# Antibody Fv variants against a Vibrio TIR domain-containing protein

The target is a TIR domain-containing protein from Vibrio: MKIFVSYTTRDAIVTATSLFPVAETLERIGKPYVDVIHNDSADKQSRVERELMSSSLVFLLESSSIQESPWVKWELDNARRLGIPIKSIDVSQGMPSAEQILRVFQG

The starting antibody Fv, numbered sequentially along each chain: VH: QVQLVQSGAEVKKPGASVKVSCKAFGYTFTDGLMHWVRQAPGQGLEWVGWIYPEKGLTRYAQKFQGRVTMTRDTSISTAYMELSRLRSDDTAVYYCARNRGKPFDPALAYWGQGTMVTVSS VL: DIQMTQSPSSVSASVGDRVTIACQASQSIDSYLNWYQQRPGKAPQLLIYKASNLQSGVPSRFSGSGSGTDFTLTINSLQPEDFATYYCQQDYSAPNTFGGGTKLEIK

This is the structural model for those sequences.
């Protein structure tokens, strides 16, 4: 199961450092793609497009400024149009614990 | 040049199943979505669902959930739509259609010729 | 599901006329609206994508406009081959619903 993680760094709580534990927890569920961590491509936009299209779902980290990110909007618009499931968690009050993340994926 | 070629017309009794095929030519079969759209005689177009051939991921209109199964065989670039527990109001032309360009262009630019499925007693 | 309402359901016109066809969505679909032409006994053909973009090979007498909930297809200087049924379709979210169609008939 490939998991595309959608987020914005417009909010200070969302950083490469704070995203590492989220990615590590998601490794227990499937194969996460977190652009700031995993995108080592020379053509970064092309890599994002391939990863989104091949994803089983999008995991959205809803921080306070999420509605202001054009990149998050593009990702969510295309997931919606393609019918790729979106799961989300509110991170406006802090990045989630592993237990909080795993609970979102329990059906 | 993109071309979609569908299997021939089918006549079925109520309660049976039908499986329609759609063979793709002229593009990398796994690069886009294959949609299925039906049209009852004298009626408009109705979206049934899509399959993403690369992963076998599917999305169905709620109306067909539980009766439709979309599959593919990537080795022969062919998509399939199976509709079960047929009833007379399933009589329609069934089209496969491929999106315009790369996966993020979902407008249906390429259409198969259609497969007439007739359900009658 | 997003409902798409087309009007009129049919229109009679002569070669050389200008015709407009309307499509209304039950909620905002931004500009994620496509137009198709279907001649009798044939598969549909894409005319317009994303509200106003002309598909390759479609004559320039066709144009689309609108955003949000209200959209228009315009055909300038009708030709004999334009007598067909026209469908709008939203691709804002699955299911990608179609309008009921508008039949364009020769007067």
């Amino acid at each position: 199961m490939k998991i595309f993680v959608s987020y914005t760094t417009r909010d200070a709580i969302v950083t490469a450092t704070s995203l590492f534990p989220v990615a590590e927890t998601l490794e227990r569920i499937g194969k996460p793609y977190v652009d700031v961590i995993h995108n080592d491509s020379a053509d970064k936009q092309s890599r994002v497009e391939r990863e989104l299209m091949s994803s089983s779902l999008v995991f959205l980290l809803e921080s306070s400024s999420i509605q202001e990110s054009p990149w998050v909007k593009w990702e969510l618009d295309n997931a919606r149009r393609l019918g790729i499931p979106i799961k989300s968690i509110d991170v406006s009050q802090g990045m989630p614990s592993a237990e909080q993340i795993l609970r979102v994926f329990q059906g | 040049q993109v071309q979609l070629v569908q299997s021939g017309a089918e006549v079925k009794k109520p309660g049976a199943s039908v499986k329609v095929s759609c063979k793709a030519f002229g593009y990398t079969f796994t690069d886009g979505l294959m949609h299925w759209v039906r049209q009852a005689p004298g009626q408009g177009l109705e979206w049934v669902g899509w399959i993403y051939p690369e992963k076998g991921l599917t999305r169905y209109a709620q109306k067909f959930q539980g009766r439709v199964t979309m599959t593919r065989d990537t080795s022969i670039s062919t998509a399939y739509m199976e509709l079960s527990r047929l009833r007379s109001d399933d009589t329609a032309v069934y089209y496969c259609a491929r999106n315009r360009g790369k996966p993020f262009d979902p407008a249906l630019a390429y259409w198969g010729q259609g497969t007439m499925v007739t359900v009658s007693s | 599901d997003i409902q798409m309402t087309q009007s009129p359901s049919s229109v009679s016109a002569s070669v050389g006329d200008r015709v407009t066809i309307a499509c209304q969505a039950s909620q905002s679909i931004d500009s994620y609206l496509n137009w198709y032409q279907q001649r009798p006994g044939k598969a549909p053909q894409l005319l317009i994508y994303k509200a106003s973009n002309l598909q390759s090979g479609v004559p320039s007498r066709f144009s689309g406009s609108g955003s949000g909930t209200d959209f228009t297809l315009t055909i300038n200087s009708l030709q004999p081959e334009d007598f067909a049924t026209y469908y709008c379709q939203q691709d804002y979210s699955a299911p990608n619903t179609f309008g009921g169609g508008t039949k364009l008939e020769i007067k």

All structures and binding outcomes here come from a computer model's assessment of each variant's interface, and none is measured.

1. Heavy-chain F104D gives weaker predicted binding than the starting design, which remains the parent sequence. In CDR-H3, Phe104 nestles among target Glu49, Leu52, Met53, Trp74, Asn78 and Leu82. The aspartate variant cannot be placed reliably, but a small, charged side chain presumably suits this largely hydrophobic, helical patch poorly.

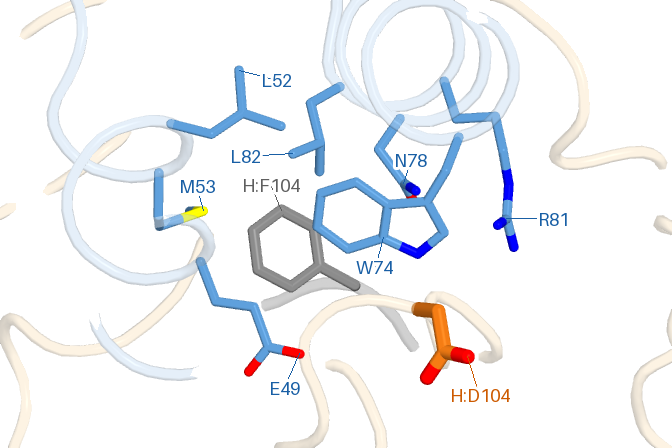
Heavy-chain F104D overlaid on the parent pose, with the old side chain gray, the new one orange and target residues, including Met53, Trp74 and Leu82, blue. Only one of the repeated predictions is pictured each time, with dashes for its possible hydrogen bonds; only those that persist from model to model count as bonds in the text.

2. With heavy-chain R59N and light-chain D91N, the modelled interaction gets weaker. In the parent sequence, Arg59 of CDR-H2 hydrogen-bonds to the backbone of target Gly83, while Asp91 of CDR-L3 holds target Arg81 through a salt bridge and a backbone hydrogen bond. Asparagine lacks the reach of one and the charge of the other. Either loss could matter, and the variant has no dependable pose to inspect.

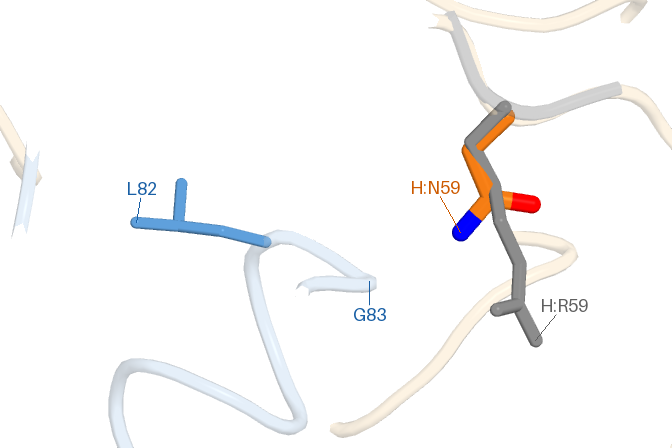
Heavy-chain R59N overlaid on the parent pose, near target Leu82 and Gly83.

3. Light-chain N96P strengthens predicted binding and enters the parent sequence. Asn96 in CDR-L3 only grazes target Arg81, and the proline makes no consistent contact, so the contacts do not explain the gain. Proline may restrain the loop in a useful shape.

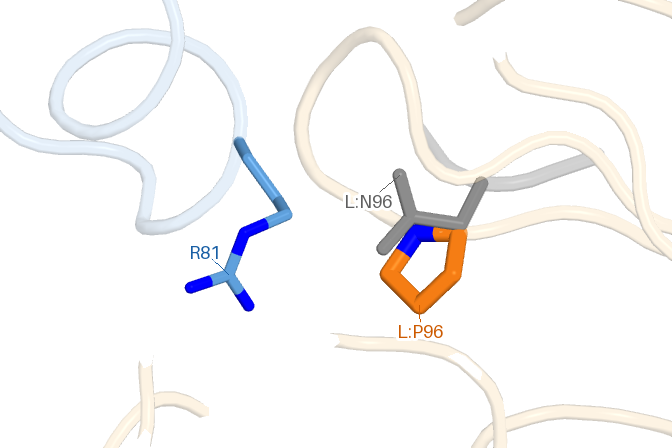
Light-chain N96P near target Arg81.

4. Pairing heavy-chain Y52F with light-chain Y92R weakens the modelled interaction. Phe52 in CDR-H2 rests against target Met53 as the tyrosine does. In CDR-L3, Arg92 gives up the packing and backbone hydrogen bond that Tyr92 makes with target Arg80, and brings a positive charge close to it. Light-chain Ser93 also loses contact with that arginine. Repulsion is a plausible cause, though neither change is tested alone.

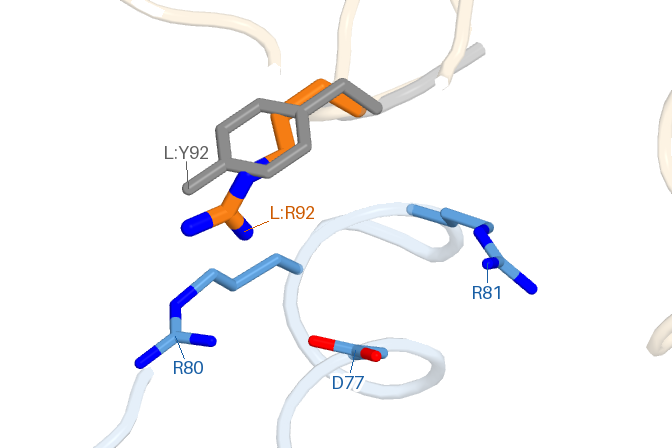
Light-chain Y92R with target Asp77, Arg80 and Arg81.

5. For heavy-chain K102F plus light-chain Y92W, predicted binding is weaker. Light-chain Trp92 keeps the tyrosine's contacts with target Arg80, while the CDR-H3 change trades a salt bridge to target Glu49 for packing against target Met53. Elsewhere in the heavy chain, Trp50 loses target Met53, Phe104 loses target Leu82, and Lys55 approaches the like-charged target Lys2. These costs may outweigh the new packing, but they cannot be assigned to one change.

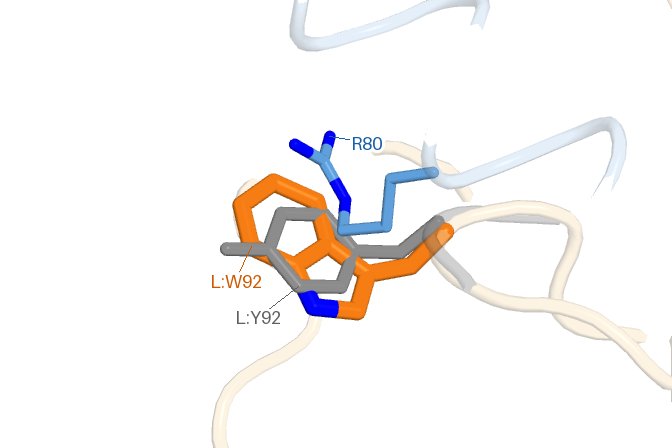
Light-chain Y92W beside target Arg80.

6. Heavy-chain R59K and F104D together weaken predicted binding. In the current parent sequence, Arg59 hydrogen-bonds to the backbone of target Leu82 and lies against target Gly83, which the lysine hardly reaches. Heavy-chain Asp104 touches and hydrogen-bonds to target Trp74, but loses the ring's other contacts and sits near the negative charge of target Glu49. That agrees with trial 1, where F104D stands alone.

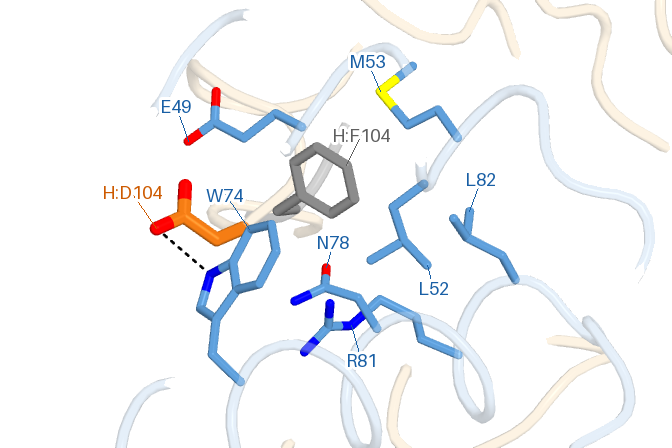
Heavy-chain F104D among target residues including Glu49, Met53, Trp74 and Leu82.

7. With heavy-chain F104T and P106D, both in CDR-H3, the modelled interaction gets weaker. Thr104 still reaches target Met53, Trp74 and Asn78, and its backbone hydrogen-bonds to target Arg81, but it falls short of target Glu49, Leu52 and Leu82. Heavy-chain Asp106 lies against target Arg81 as the proline does, without forming a salt bridge. Lost hydrophobic surface is a likely explanation for the pair.

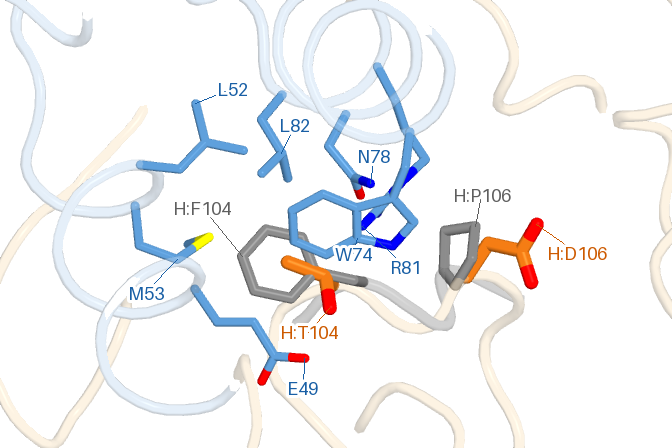
Heavy-chain F104T and P106D with target residues including Met53, Trp74, Asn78 and Arg81.

8. Heavy-chain K55S and P106L make predicted binding much stronger, and both join the parent sequence. In CDR-H2, Ser55 settles against target Ser54, whereas the lysine has no stable partner. Heavy-chain Leu106 keeps the proline's contact with target Arg81 and extends to target Leu82. Light-chain Asp91 regains its salt bridge and backbone hydrogen bond to target Arg81, although light-chain Tyr32 loses a hydrogen bond to target Asp77. Better cover of the hydrophobic patch and removal of an unpaired charge may both contribute.

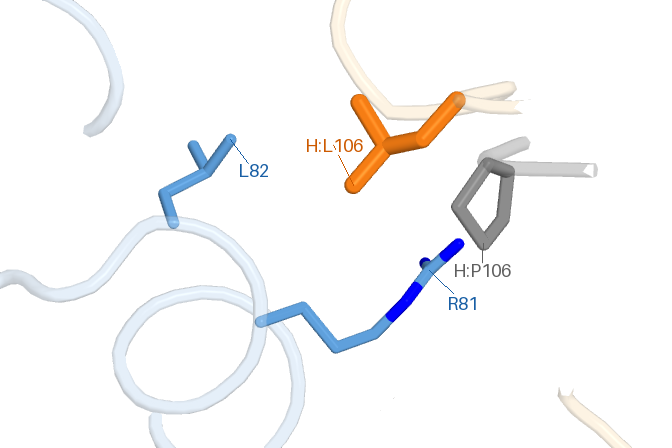
Heavy-chain P106L beside target Arg81 and Leu82.

9. Heavy-chain L33Y with light-chain S93K leaves predicted binding about the same, and neither is kept. Leu33 in CDR-H1 touches target Met53. The tyrosine does too, while adding a hydrogen bond to its backbone and a contact with target Leu82. In CDR-L3, Lys93 lies against target Arg80 just as the serine does. Light-chain Ala94 loses contact with target Leu82, which may offset the additions.

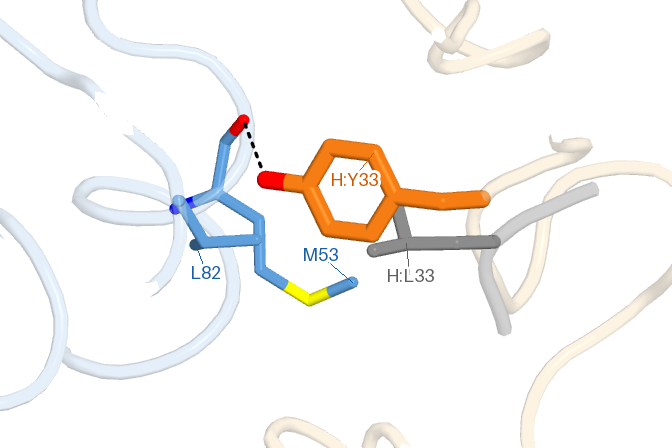
Heavy-chain L33Y beside target Met53 and Leu82.

10. Heavy-chain L106W makes the modelled interaction much weaker. Tryptophan retains the leucine's packing with target Arg81 and Leu82 and adds a hydrogen bond to target Asn78. However, heavy-chain Phe104 loses its backbone hydrogen bond to target Arg81, and light-chain Ala94 parts from target Leu82. The indole is probably too bulky to fit without disturbing its neighbours.

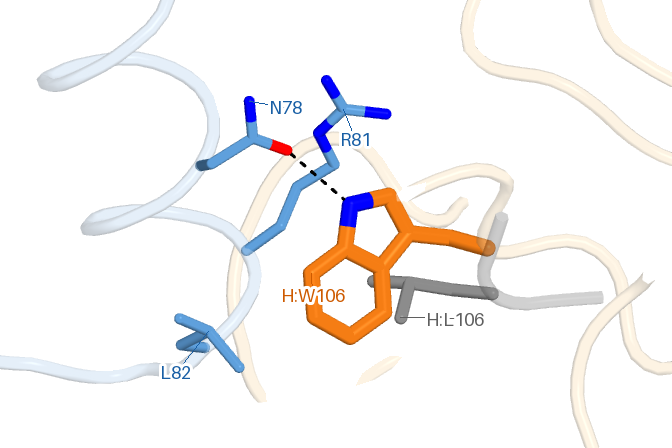
Heavy-chain L106W with target Asn78, Arg81 and Leu82.

11. On its own, heavy-chain L33Y leaves predicted binding essentially unchanged and is not carried forward. The tyrosine repeats its contacts from trial 9. As in that trial, heavy-chain Trp50 gains a hydrogen bond to the backbone of target Leu82, while light-chain Ala94 loses touch with that residue. The extra hydrogen bonds may only repay the cost of displacing water.

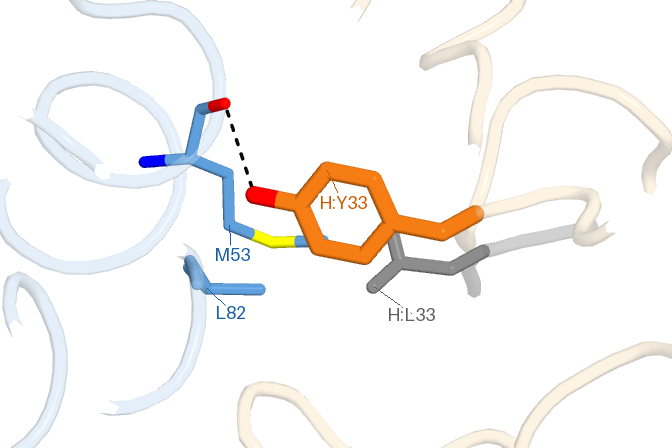
Heavy-chain L33Y with target Met53 and Leu82.

12. When heavy-chain P103D accompanies light-chain S93P, predicted binding is weaker. Pro103 in CDR-H3 leans on target Met53, whereas the aspartate finds no lasting partner. Light-chain Pro93 still touches target Arg80, but neighbouring light-chain Tyr92 loses its backbone hydrogen bond to that arginine and gains a hydrogen bond to target Asp77. Either the lost nonpolar contact or an altered CDR-L3 backbone could be responsible.

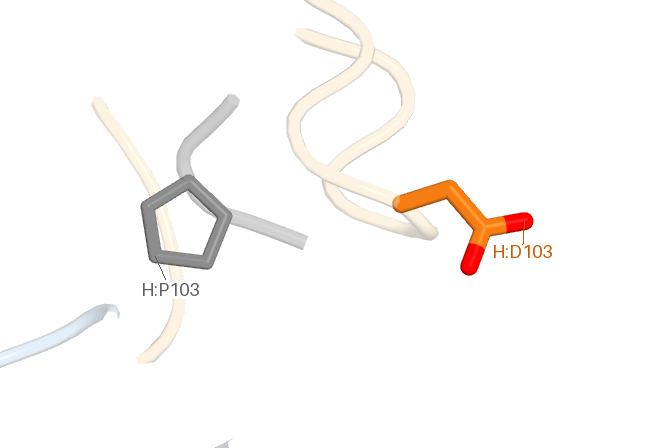
Heavy-chain P103D, with the parent antibody overlaid on the variant's pose and no target residue near enough to draw.

13. Heavy-chain Y52M makes no appreciable difference to the modelled interaction, so the parent sequence keeps its tyrosine. Methionine also packs against target Met53, although heavy-chain Leu57 loses contact with target Ser54. This position seems to need nonpolar surface more than an aromatic ring.

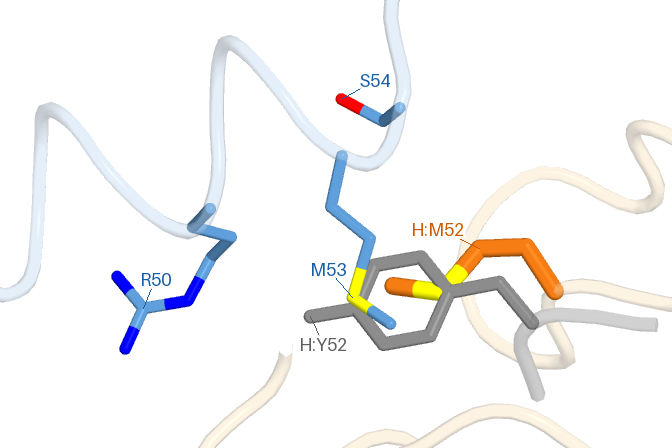
Heavy-chain Y52M near target Arg50, Met53 and Ser54.

14. With heavy-chain L57N, predicted binding is stronger, and the change is carried forward. Leu57 in CDR-H2 simply rests against target Ser54. Asparagine keeps that contact and hydrogen-bonds to the backbone of target Met53 and Ser55. An amide plausibly suits this spot, where a helix gives way to a loop and leaves backbone groups available. Heavy-chain Ser55 also gains a hydrogen bond to target Ser54, and heavy-chain Trp50 gains one to the backbone of target Leu82.

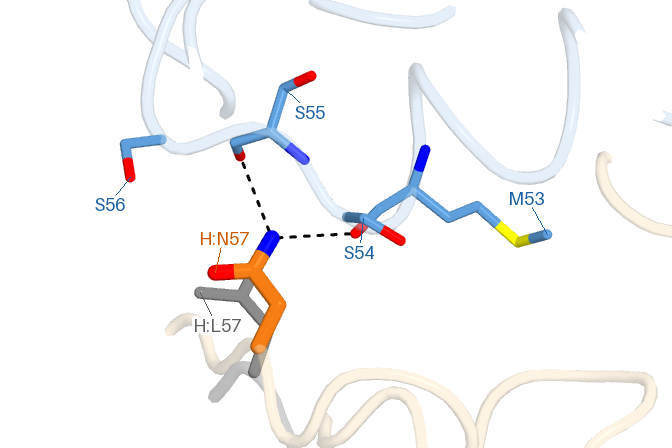
Heavy-chain L57N alongside target Met53, Ser54, Ser55 and Ser56.

15. After light-chain S93T, predicted binding holds level and the parent sequence stays as it is. Both residues lie against target Arg80, and the added methyl group appears to contribute little.

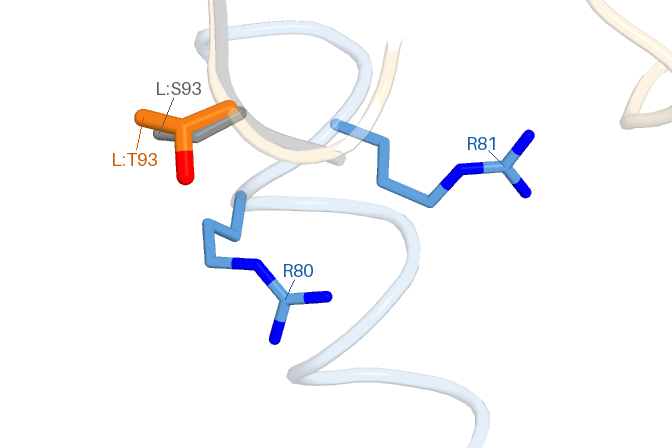
Light-chain S93T near target Arg80 and Arg81.

The best design overall comes from trial 14. It carries heavy-chain K55S, L57N and P106L with light-chain N96P, and its predicted binding is much stronger than the starting design's, with a confidently modelled interface.

Its sequence: VH: QVQLVQSGAEVKKPGASVKVSCKAFGYTFTDGLMHWVRQAPGQGLEWVGWIYPESGNTRYAQKFQGRVTMTRDTSISTAYMELSRLRSDDTAVYYCARNRGKPFDLALAYWGQGTMVTVSS VL: DIQMTQSPSSVSASVGDRVTIACQASQSIDSYLNWYQQRPGKAPQLLIYKASNLQSGVPSRFSGSGSGTDFTLTINSLQPEDFATYYCQQDYSAPPTFGGGTKLEIK

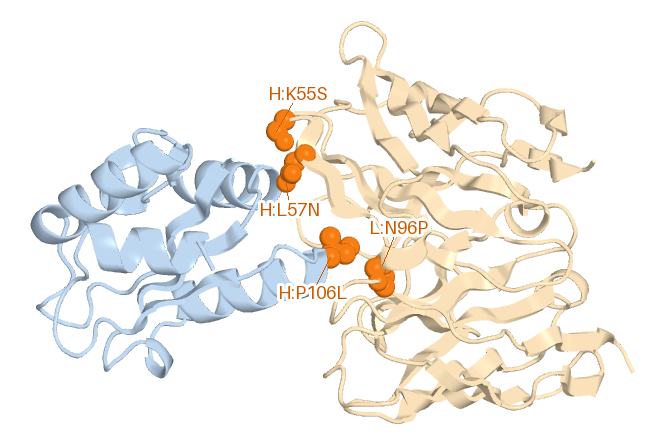
The final complex, with the target pale blue, the antibody pale orange and side chains that differ from the start as orange spheres.

The predictions favor a hydrophobic CDR-H3 against the target patch around Met53, Trp74 and Leu82. Heavy-chain Phe104 is central, flanked by Pro103 and a medium-sized leucine at 106. In CDR-H2, they favor small polar residues at 55 and 57 that hydrogen-bond to the target's Met53 to Ser55 stretch, while heavy-chain Trp50 and Arg59 engage the backbone of target Leu82 and Gly83. The light chain meets target Arg81 and Arg80 with an acid at 91 and an aromatic residue at 92, and proline is preferred to asparagine at light-chain 96. Heavy-chain 33 and 52 and light-chain 93 tolerate some variation.

The predictions most clearly disfavor aspartate at heavy-chain 104 and tryptophan at heavy-chain 106. Paired changes also suggest, less firmly, avoiding arginine at light-chain 92 and preserving the salt bridges to target Glu49 and Arg81.